Fitting a small binder to a sigma factor region 4 domain

A protein surface that mixes hydrocarbon with charge poses two problems at once: a binder must cover the nonpolar side chains while leaving the polar groups with partners or access to water. This largely helical site has such a mixture, with leucine, isoleucine and valine among acidic and basic residues. It belongs to an RNA polymerase sigma factor 70 region 4 type 2 domain-containing protein from Sphingomonadales.

Target sequence: MGEPSQQLRAAYDAAMARIPVVTRAIFLMHRVDDLSYAEIAHRLSISDSAVQACVAEALGMIAAILDGGVSKRWRNTDIAPAESDLRRRYRASCQERLRALGHSEPLAWDSGCDDDLIVNIAFLQTLPAPVLETFLLSRVDGLNYRQIAKRMWTLPFVVRRRMLYVVRSLDRQPMTFEQWLRAGALAKDLTT

Starting binder, 63 residues: MKYKLVGFSSNFSKKEKILISLILTGPPPNDYTKEELEKLGFSDAKELQKAMQDVFEKLFIKQ

This is the structural model for those sequences.
Amino acid sequence: MGEPSQQLRAAYDAAMARIPVVTRAIFLMHRVDDLSYAEIAHRLSISDSAVQACVAEALGMIAAILDGGVSKRWRNTDIAPAESDLRRRYRASCQERLRALGHSEPLAWDSGCDDDLIVNIAFLQTLPAPVLETFLLSRVDGLNYRQIAKRMWTLPFVVRRRMLYVVRSLDRQPMTFEQWLRAGALAKDLTT
Amino acid sequence: MKYKLVGFSSNFSKKEKILISLILTGPPPNDYTKEELEKLGFSDAKELQKAMQDVFEKLFIKQ
């Protein structure tokens, strides 16, 4: 049991996790990053009305969840199209980046899976086979660099270089749609 | 040797999706602290490593 204020903060954090990702991202841009509706709309290239609707939806959902009620999405004609547009643009950005790395096949997007996870797994397929095997021996099989080097008939320095390449490549990419919304959309040229 | 992505179906549990994310972004399985392993629901690094291997084999086939 926590203190009353700590219990309320924990409930608020739990409520935030249950809010749809675009609505949550826009709400946080407004309330945490102190951006106006117009600034958010500009950065995301969506309508001011969609931004306003998302902030209002977030407030309504938080209140409903904290009161122990059912949080239900609002019937709003601006939110769903904006969500679809943002998701489509994220997917296109991911596919363009993968193509630049040698992944020529279109991704098979699955509505039941996280888009960012699909992207990062597809990124692994762009790696030369020795680099990918090195990464998997470390991250899946748990071998240290000397063990990997022995297994692959190479030197620990080569193993370290391969691992560094993969880690740096993954770190440079937006890992999630939410991260892309809050940082990547701001920092990049988005095709409209 | 190349790996072919089998496909990302809804066959993966929430726990399995977390494991895939850890393979991509986390440390090697032997580098987790006891506290981290307990939070993830594993008694030791061997148990985590086995779980990671099992989930990876669902994602890819070798060609």

All structures and binding effects here are computed, not measured, and may be mistaken. Each variant is compared with the parent sequence, the best design up to that point. Residues numbered above 100 belong to the target, and the rest to the binder.

Under F8S, Q53L and F60H, the predicted interface becomes far weaker. In the parent, loop residue F8 lies against the target's C113, L117 and I118, helical Q53 against V140, and strand residue F60 against I121 and Q125. The variant has no reliable placement. Exchanging two phenyl rings for more polar groups plausibly removes too much nonpolar cover.

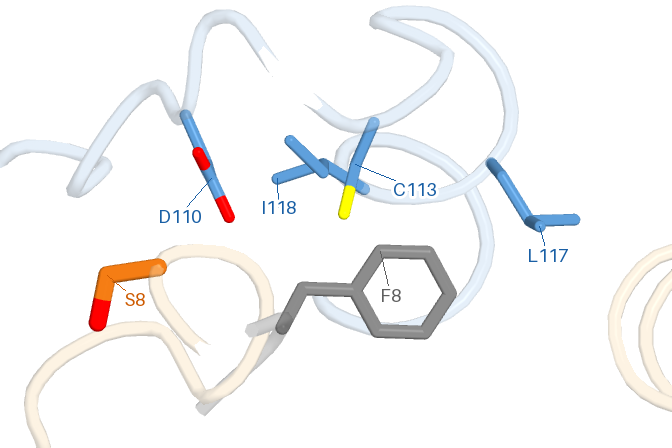
F8S, with the variant laid onto the earlier pose, near target D110, C113, L117 and I118; in close-ups the old side chain is gray, the new one orange and the target's residues blue. Dashes in these pictures mark polar contacts in a single prediction; the description keeps to bonds found in a majority of the models.

With F8S, I23W and L59M, the modelled interface is likely much worse than the parent's. I23, in the first helix, rests on the target's V140 and hydrogen-bonds through its backbone to R139, while L59 only grazes I121. Again no dependable pose emerges. The shared F8S is a suspect, but the bulky tryptophan could also disturb the fit.

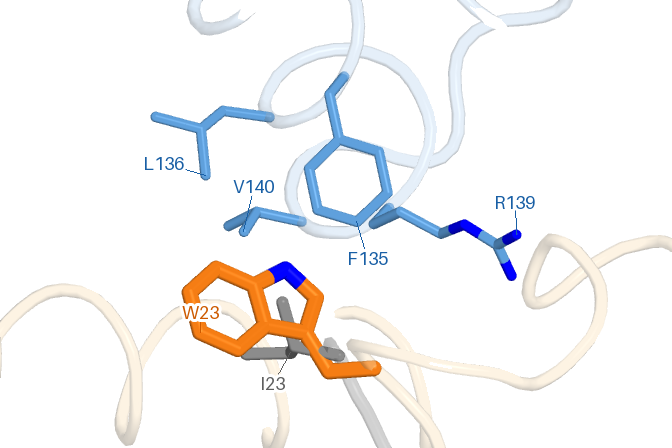
I23W beside target F135, L136, R139 and V140.

P29M is predicted to reduce affinity. The loop proline lies against the target's R139 and G142, whereas methionine contacts V140 and G142. Binder Q49 gains a hydrogen bond to the D141 backbone, but N30 loses its bond to the G142 backbone. Proline restricts backbone rotation, so it may be holding this loop in a useful shape.

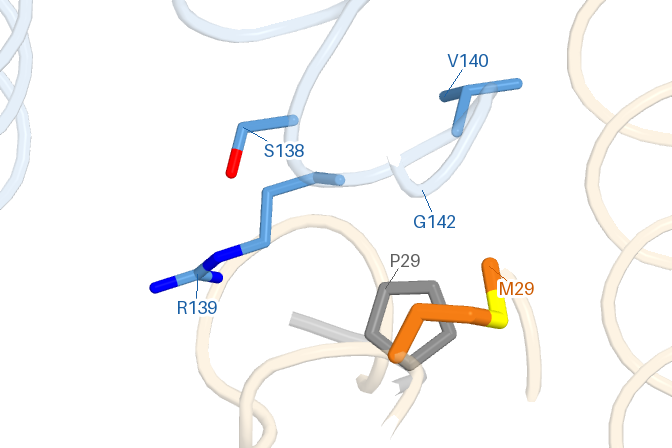
P29M among target S138, R139, V140 and G142.

With I23V, L24A and F60M present, the binder's computed hold loosens sharply. L24, in the first helix, normally fits against the target's N120, I121 and L124, with a backbone hydrogen bond to R139. All three changes shrink nonpolar contact residues, which may explain why the variant finds no convincing position.

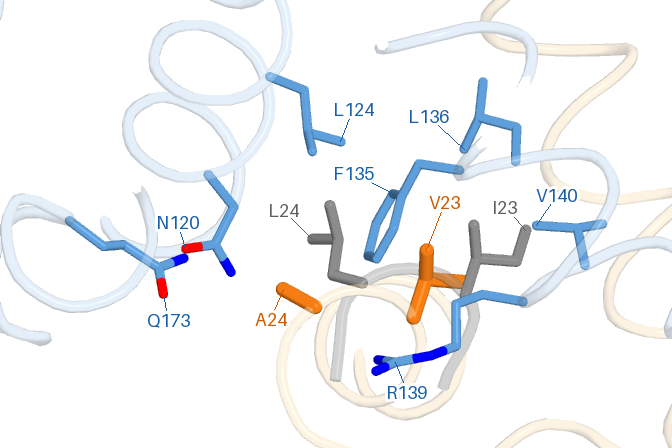
L24A and I23V near target N120, L124, F135, R139 and V140.

Under P28S, Q49N and M52F, the modelled interface weakens. Position 28 remains peripheral. In the third helix, N49 hydrogen-bonds to the backbones of the target's V140 and D141, where glutamine bonded to the first and leaned on the second. F52 meets V140 more fully than methionine, and S10 gains a backbone bond to D110. These gains do not explain the decline; a more flexible loop without P28 is one possibility.

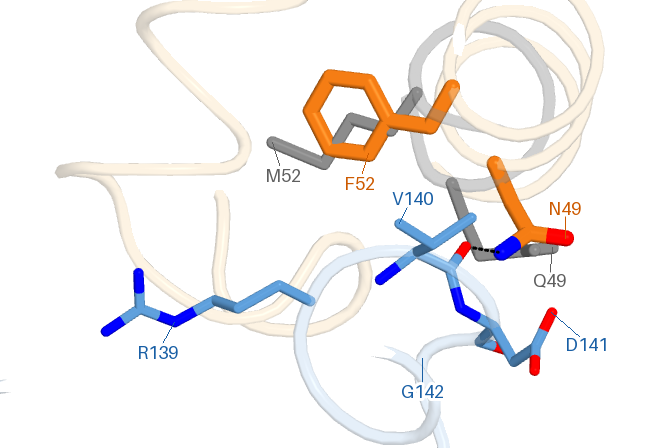
Q49N and M52F beside target R139, V140, D141 and G142.

With P27K, the predicted interface is likely better than the parent's. Both proline and lysine only brush the target's R139, and no salt bridge appears. Elsewhere, binder F8 gains contact with S111. The local contacts offer little explanation, so the benefit may be indirect. P27K enters the parent sequence.

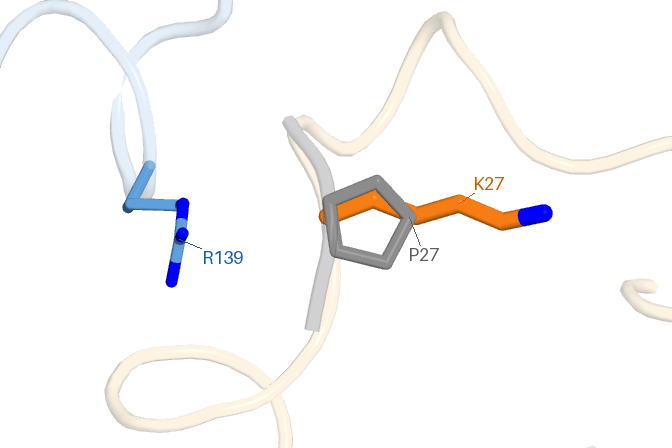
P27K next to target R139.

Y3R, K17R and L24W are predicted to reduce affinity greatly. In the first strand, R3 forms a salt bridge with the target's D141 but gives up tyrosine's contact with L132 and hydrogen bond to E133. R17 loses lysine's bond to the G112 backbone. W24 reaches F123, F135 and L170 but leaves N120, I121 and R139. The binder shifts, and the new salt bridge apparently cannot offset the disruption.

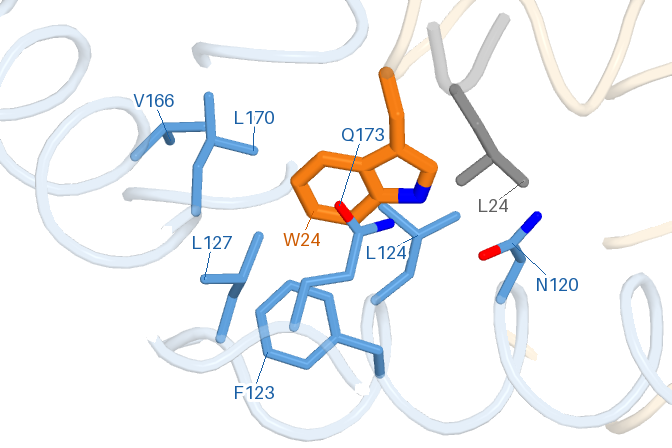
L24W among target N120, F123, L124, L170 and Q173.

With L24F, L59F and F60W, the expected hold on the target is far looser. F59 settles on the target's I121, and W60 spreads over I121, L124, L132 and L136. However, F24 loses leucine's contact with I121 and backbone bond to R139, while Y3 leaves L132 and K17 loses its bond to G112. Larger rings may gain surface at the expense of the surrounding fit.

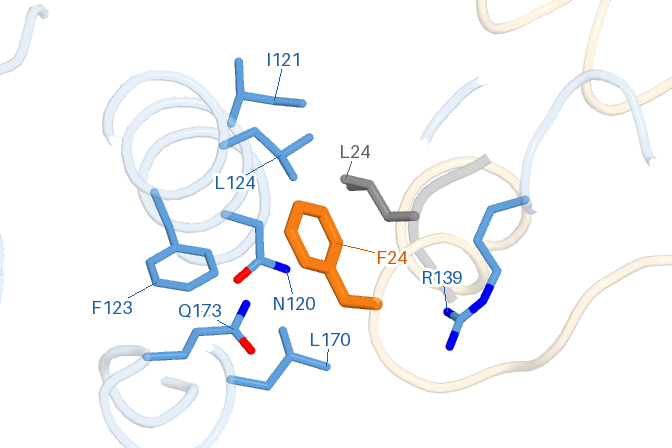
L24F near target N120, I121, F123, L124 and R139.

Under L24Q, T25V and M52F, the computed interface becomes much weaker. T25 and M52 make only glancing contacts near the target's R139, whereas L24 sits against I121 and L124. No trustworthy pose remains. Placing an amide in that nonpolar setting is a plausible cause, although M52F has also appeared in an earlier weakened variant.

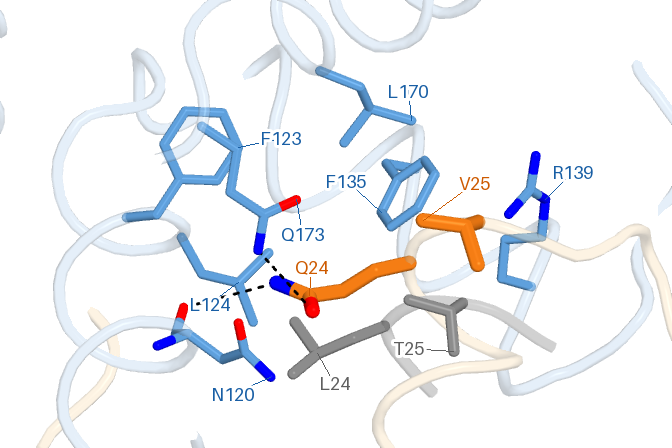
L24Q and T25V near target N120, F123, L124, F135 and R139.

With S10G, F56I and F60Y, the predicted interface is likely about equal to the parent's. Position 10 stays marginal. I56 keeps the target's L136 but loses V140, and Y60 leaves I121 and Q125 to skim L132 and L136. New contacts, including binder F12 with L117 and L24 with F123, may balance the losses. The parent is retained.

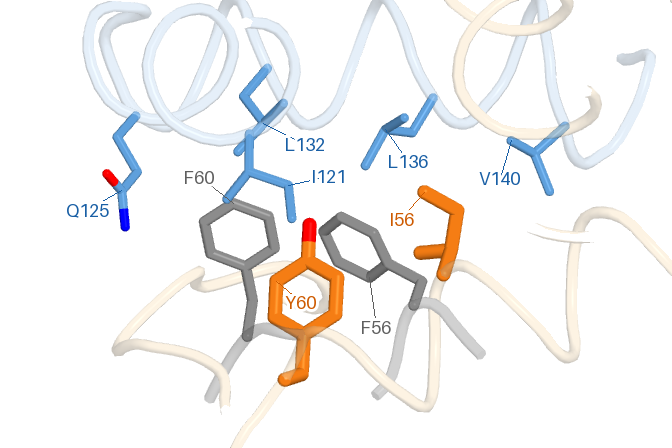
F56I and F60Y near target I121, Q125, L132, L136 and V140.

L5F, T25F and F56I are predicted to enhance affinity. Previously, strand residue L5 lay on the target's I121 and Q125, T25 brushed R139, and F56 covered L136 and V140. The binder shifts, and none of the replacements has a consistent contact. Y3 gains packing against E133, but other contacts disappear, leaving the improvement unexplained. All three changes are carried forward.

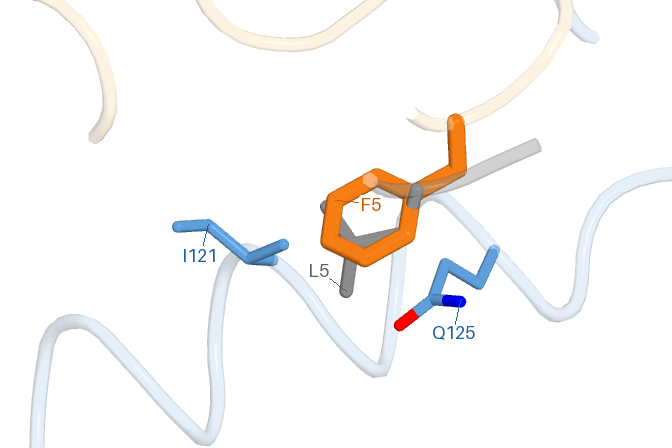
L5F beside target I121 and Q125.

With F25T, K27P and M52L present, the modelled hold stays about the same. None of these positions steadily touches the target in the parent. In a shifted pose, the restored T25 and P27 graze R139, L52 rests on V140, and P29 meets R139 and G142. Either F25 and K27 are dispensable here or leucine compensates. The parent is unchanged.

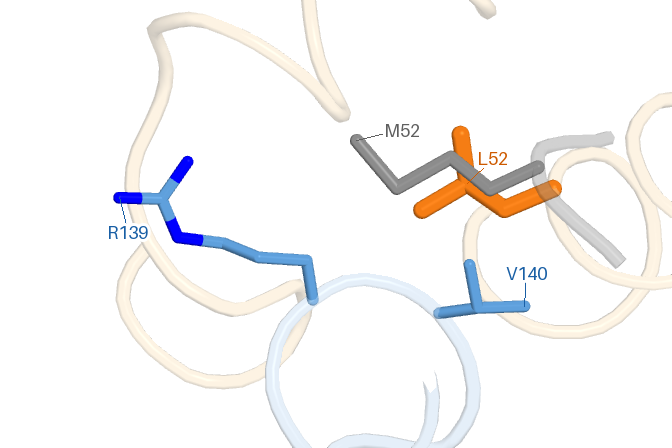
M52L beside target R139 and V140.

Under P28M, the predicted interface is neither appreciably stronger nor weaker. Proline has no persistent contact, while methionine lies against the target's S111, C113 and I121, and binder N30 bonds to the S111 and G112 backbones. Because the binder moves, these contacts may represent an alternative fit of similar quality. The change is not kept.

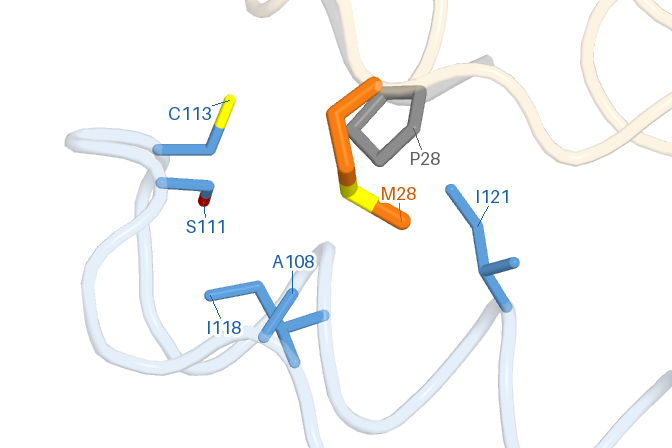
P28M, with the old binder laid onto the new pose, near target S111, C113, I118 and I121.

With I23E, F25H and F60D, the computed interface is likely far worse than the parent's. Of these positions, only F60 has a steady contact in the parent, with the target's L124. The variant cannot be placed reliably. Carboxylates are costly to remove from water, so aspartate beside leucine is a likely liability, and E23 may add another.

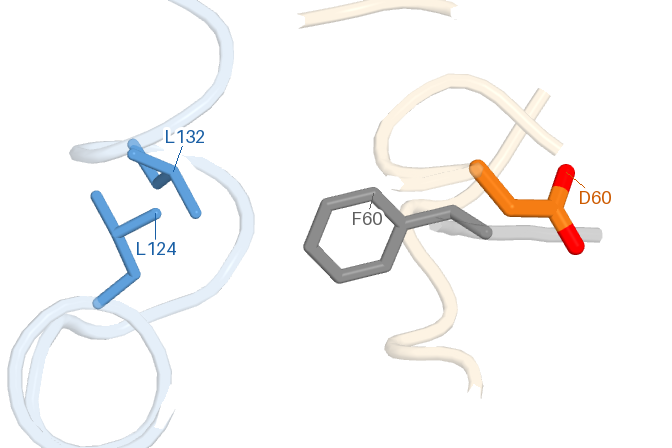
F60D near target L124 and L132.

M1S is predicted to preserve affinity. The terminal methionine lies against the target's E133, while serine makes no lasting contact and the pose shifts. That methionine contact therefore seems to contribute little, and the parent stays as it is.

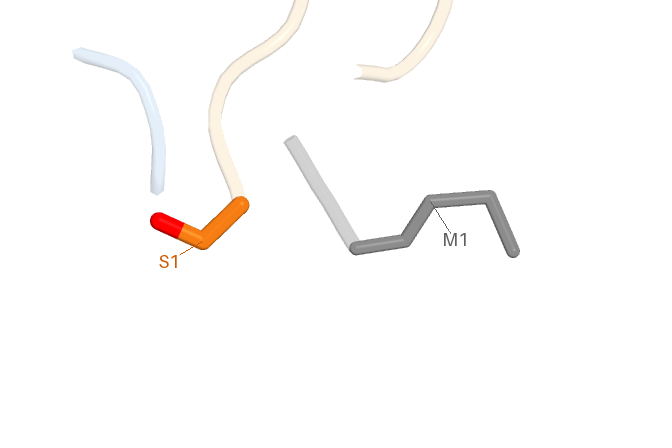
M1S, with the old binder laid onto the new pose and no target residue close enough to draw.

With I20N, L24K and P28Q, the binder's predicted hold loosens greatly. In the parent, I20 and P28 lack steady contacts and L24 grazes the target's L124. After a shift, N20 meets L117, K24 meets N120 and Q173, and Q28 hydrogen-bonds to S138 and the L143 backbone. The new bonds probably cannot repay the cost of making the first helix's nonpolar face polar.

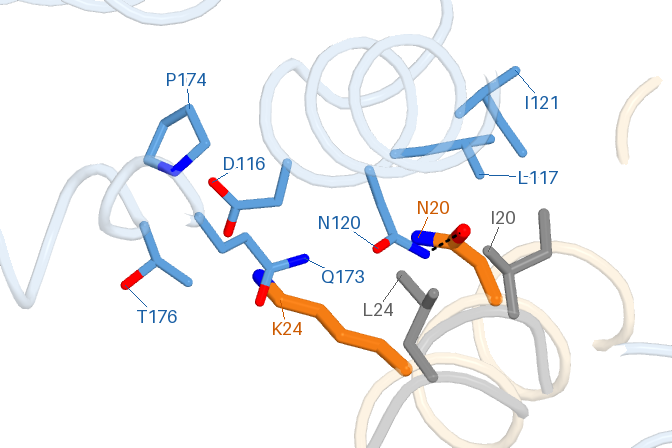
L24K and I20N near target D116, L117, N120, I121 and Q173.

Under F8W, F25D and I56V, the modelled interface weakens. None of the original residues holds a regular contact in the parent. With the binder repositioned, W8 brushes the target's D141, V56 meets N120, and D25 has no steady partner. These sparse contacts do not identify the cause.

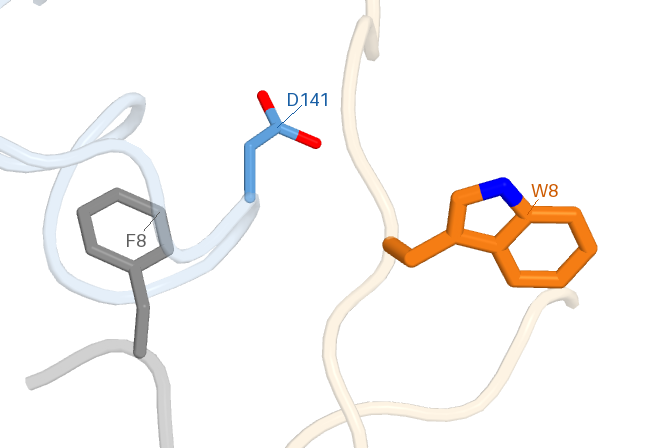
F8W, with the old binder laid onto the new pose, near target D141.

With M1S, K2S and L59V, the predicted interface is likely better than the parent's. S1 hydrogen-bonds to the target's E133 in place of methionine's packing, and S2 lightly touches A129 and E133 where lysine had no steady contact. V59 rests on I121, whereas leucine only grazed L124. The pose shifts, bringing F8 onto C113, Q49 onto D141 and Q53 onto V140. Since M1S alone is neutral, the gain probably needs at least one of the other changes. All three are kept.

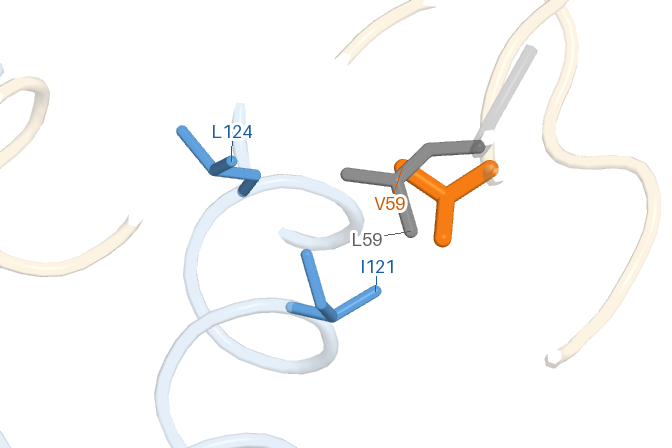
L59V beside target I121 and L124.

The best design overall thus carries M1S, K2S, L5F, T25F, P27K, F56I and L59V. Its interface is modelled with confidence and is predicted to be far better than that of the starting binder.

Final sequence: SSYKFVGFSSNFSKKEKILISLILFGKPPNDYTKEELEKLGFSDAKELQKAMQDVIEKVFIKQ

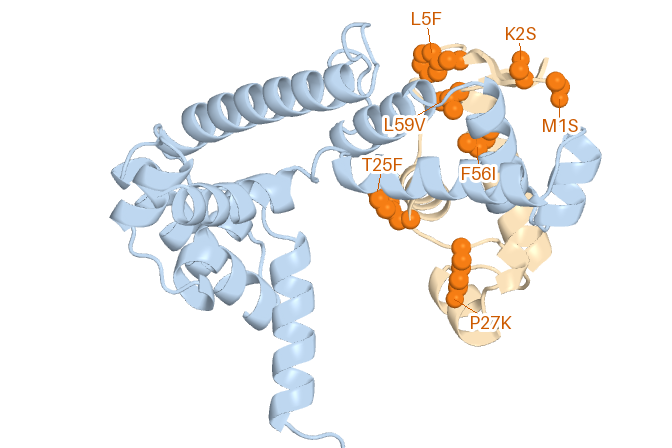
The whole final complex, with the target pale blue, the binder pale orange and side chains that differ from the start as orange spheres.

The predictions favor broad nonpolar cover of this target. In the final model, binder F5, F8, I20 and V59 surround I121, with F8 and F12 extending over C113 and its neighbors. L24 fits among N120, F123, L124, F135 and L170, and F25 also touches L170. F60 covers L124, Q125 and L132, Y3 and I56 meet L136, and I23, P29 and M52 gather around V140. Aromatic side chains suit positions 3, 5, 8, 12 and 60, and aliphatic ones suit 20, 23, 24, 56 and 59.

Polar partners are favored alongside this cover: a hydroxyl at position 1 for the target's E133, lysine at 17 for a salt bridge with D114, and glutamine at 53 for a hydrogen bond to D141. The backbones of binder residues 23, 24 and 26 hydrogen-bond to R139. Binder K62 lies near the like-charged R151, a possible liability that remains untested.

The predictions argue for keeping proline at 29 and leucine at 24. Every variant with a smaller, aromatic or polar residue at 24 fares far worse, though each carries other changes too. With the same caution, they discourage serine at 8, acidic residues at 23 and 60, and extra bulk that displaces existing contacts.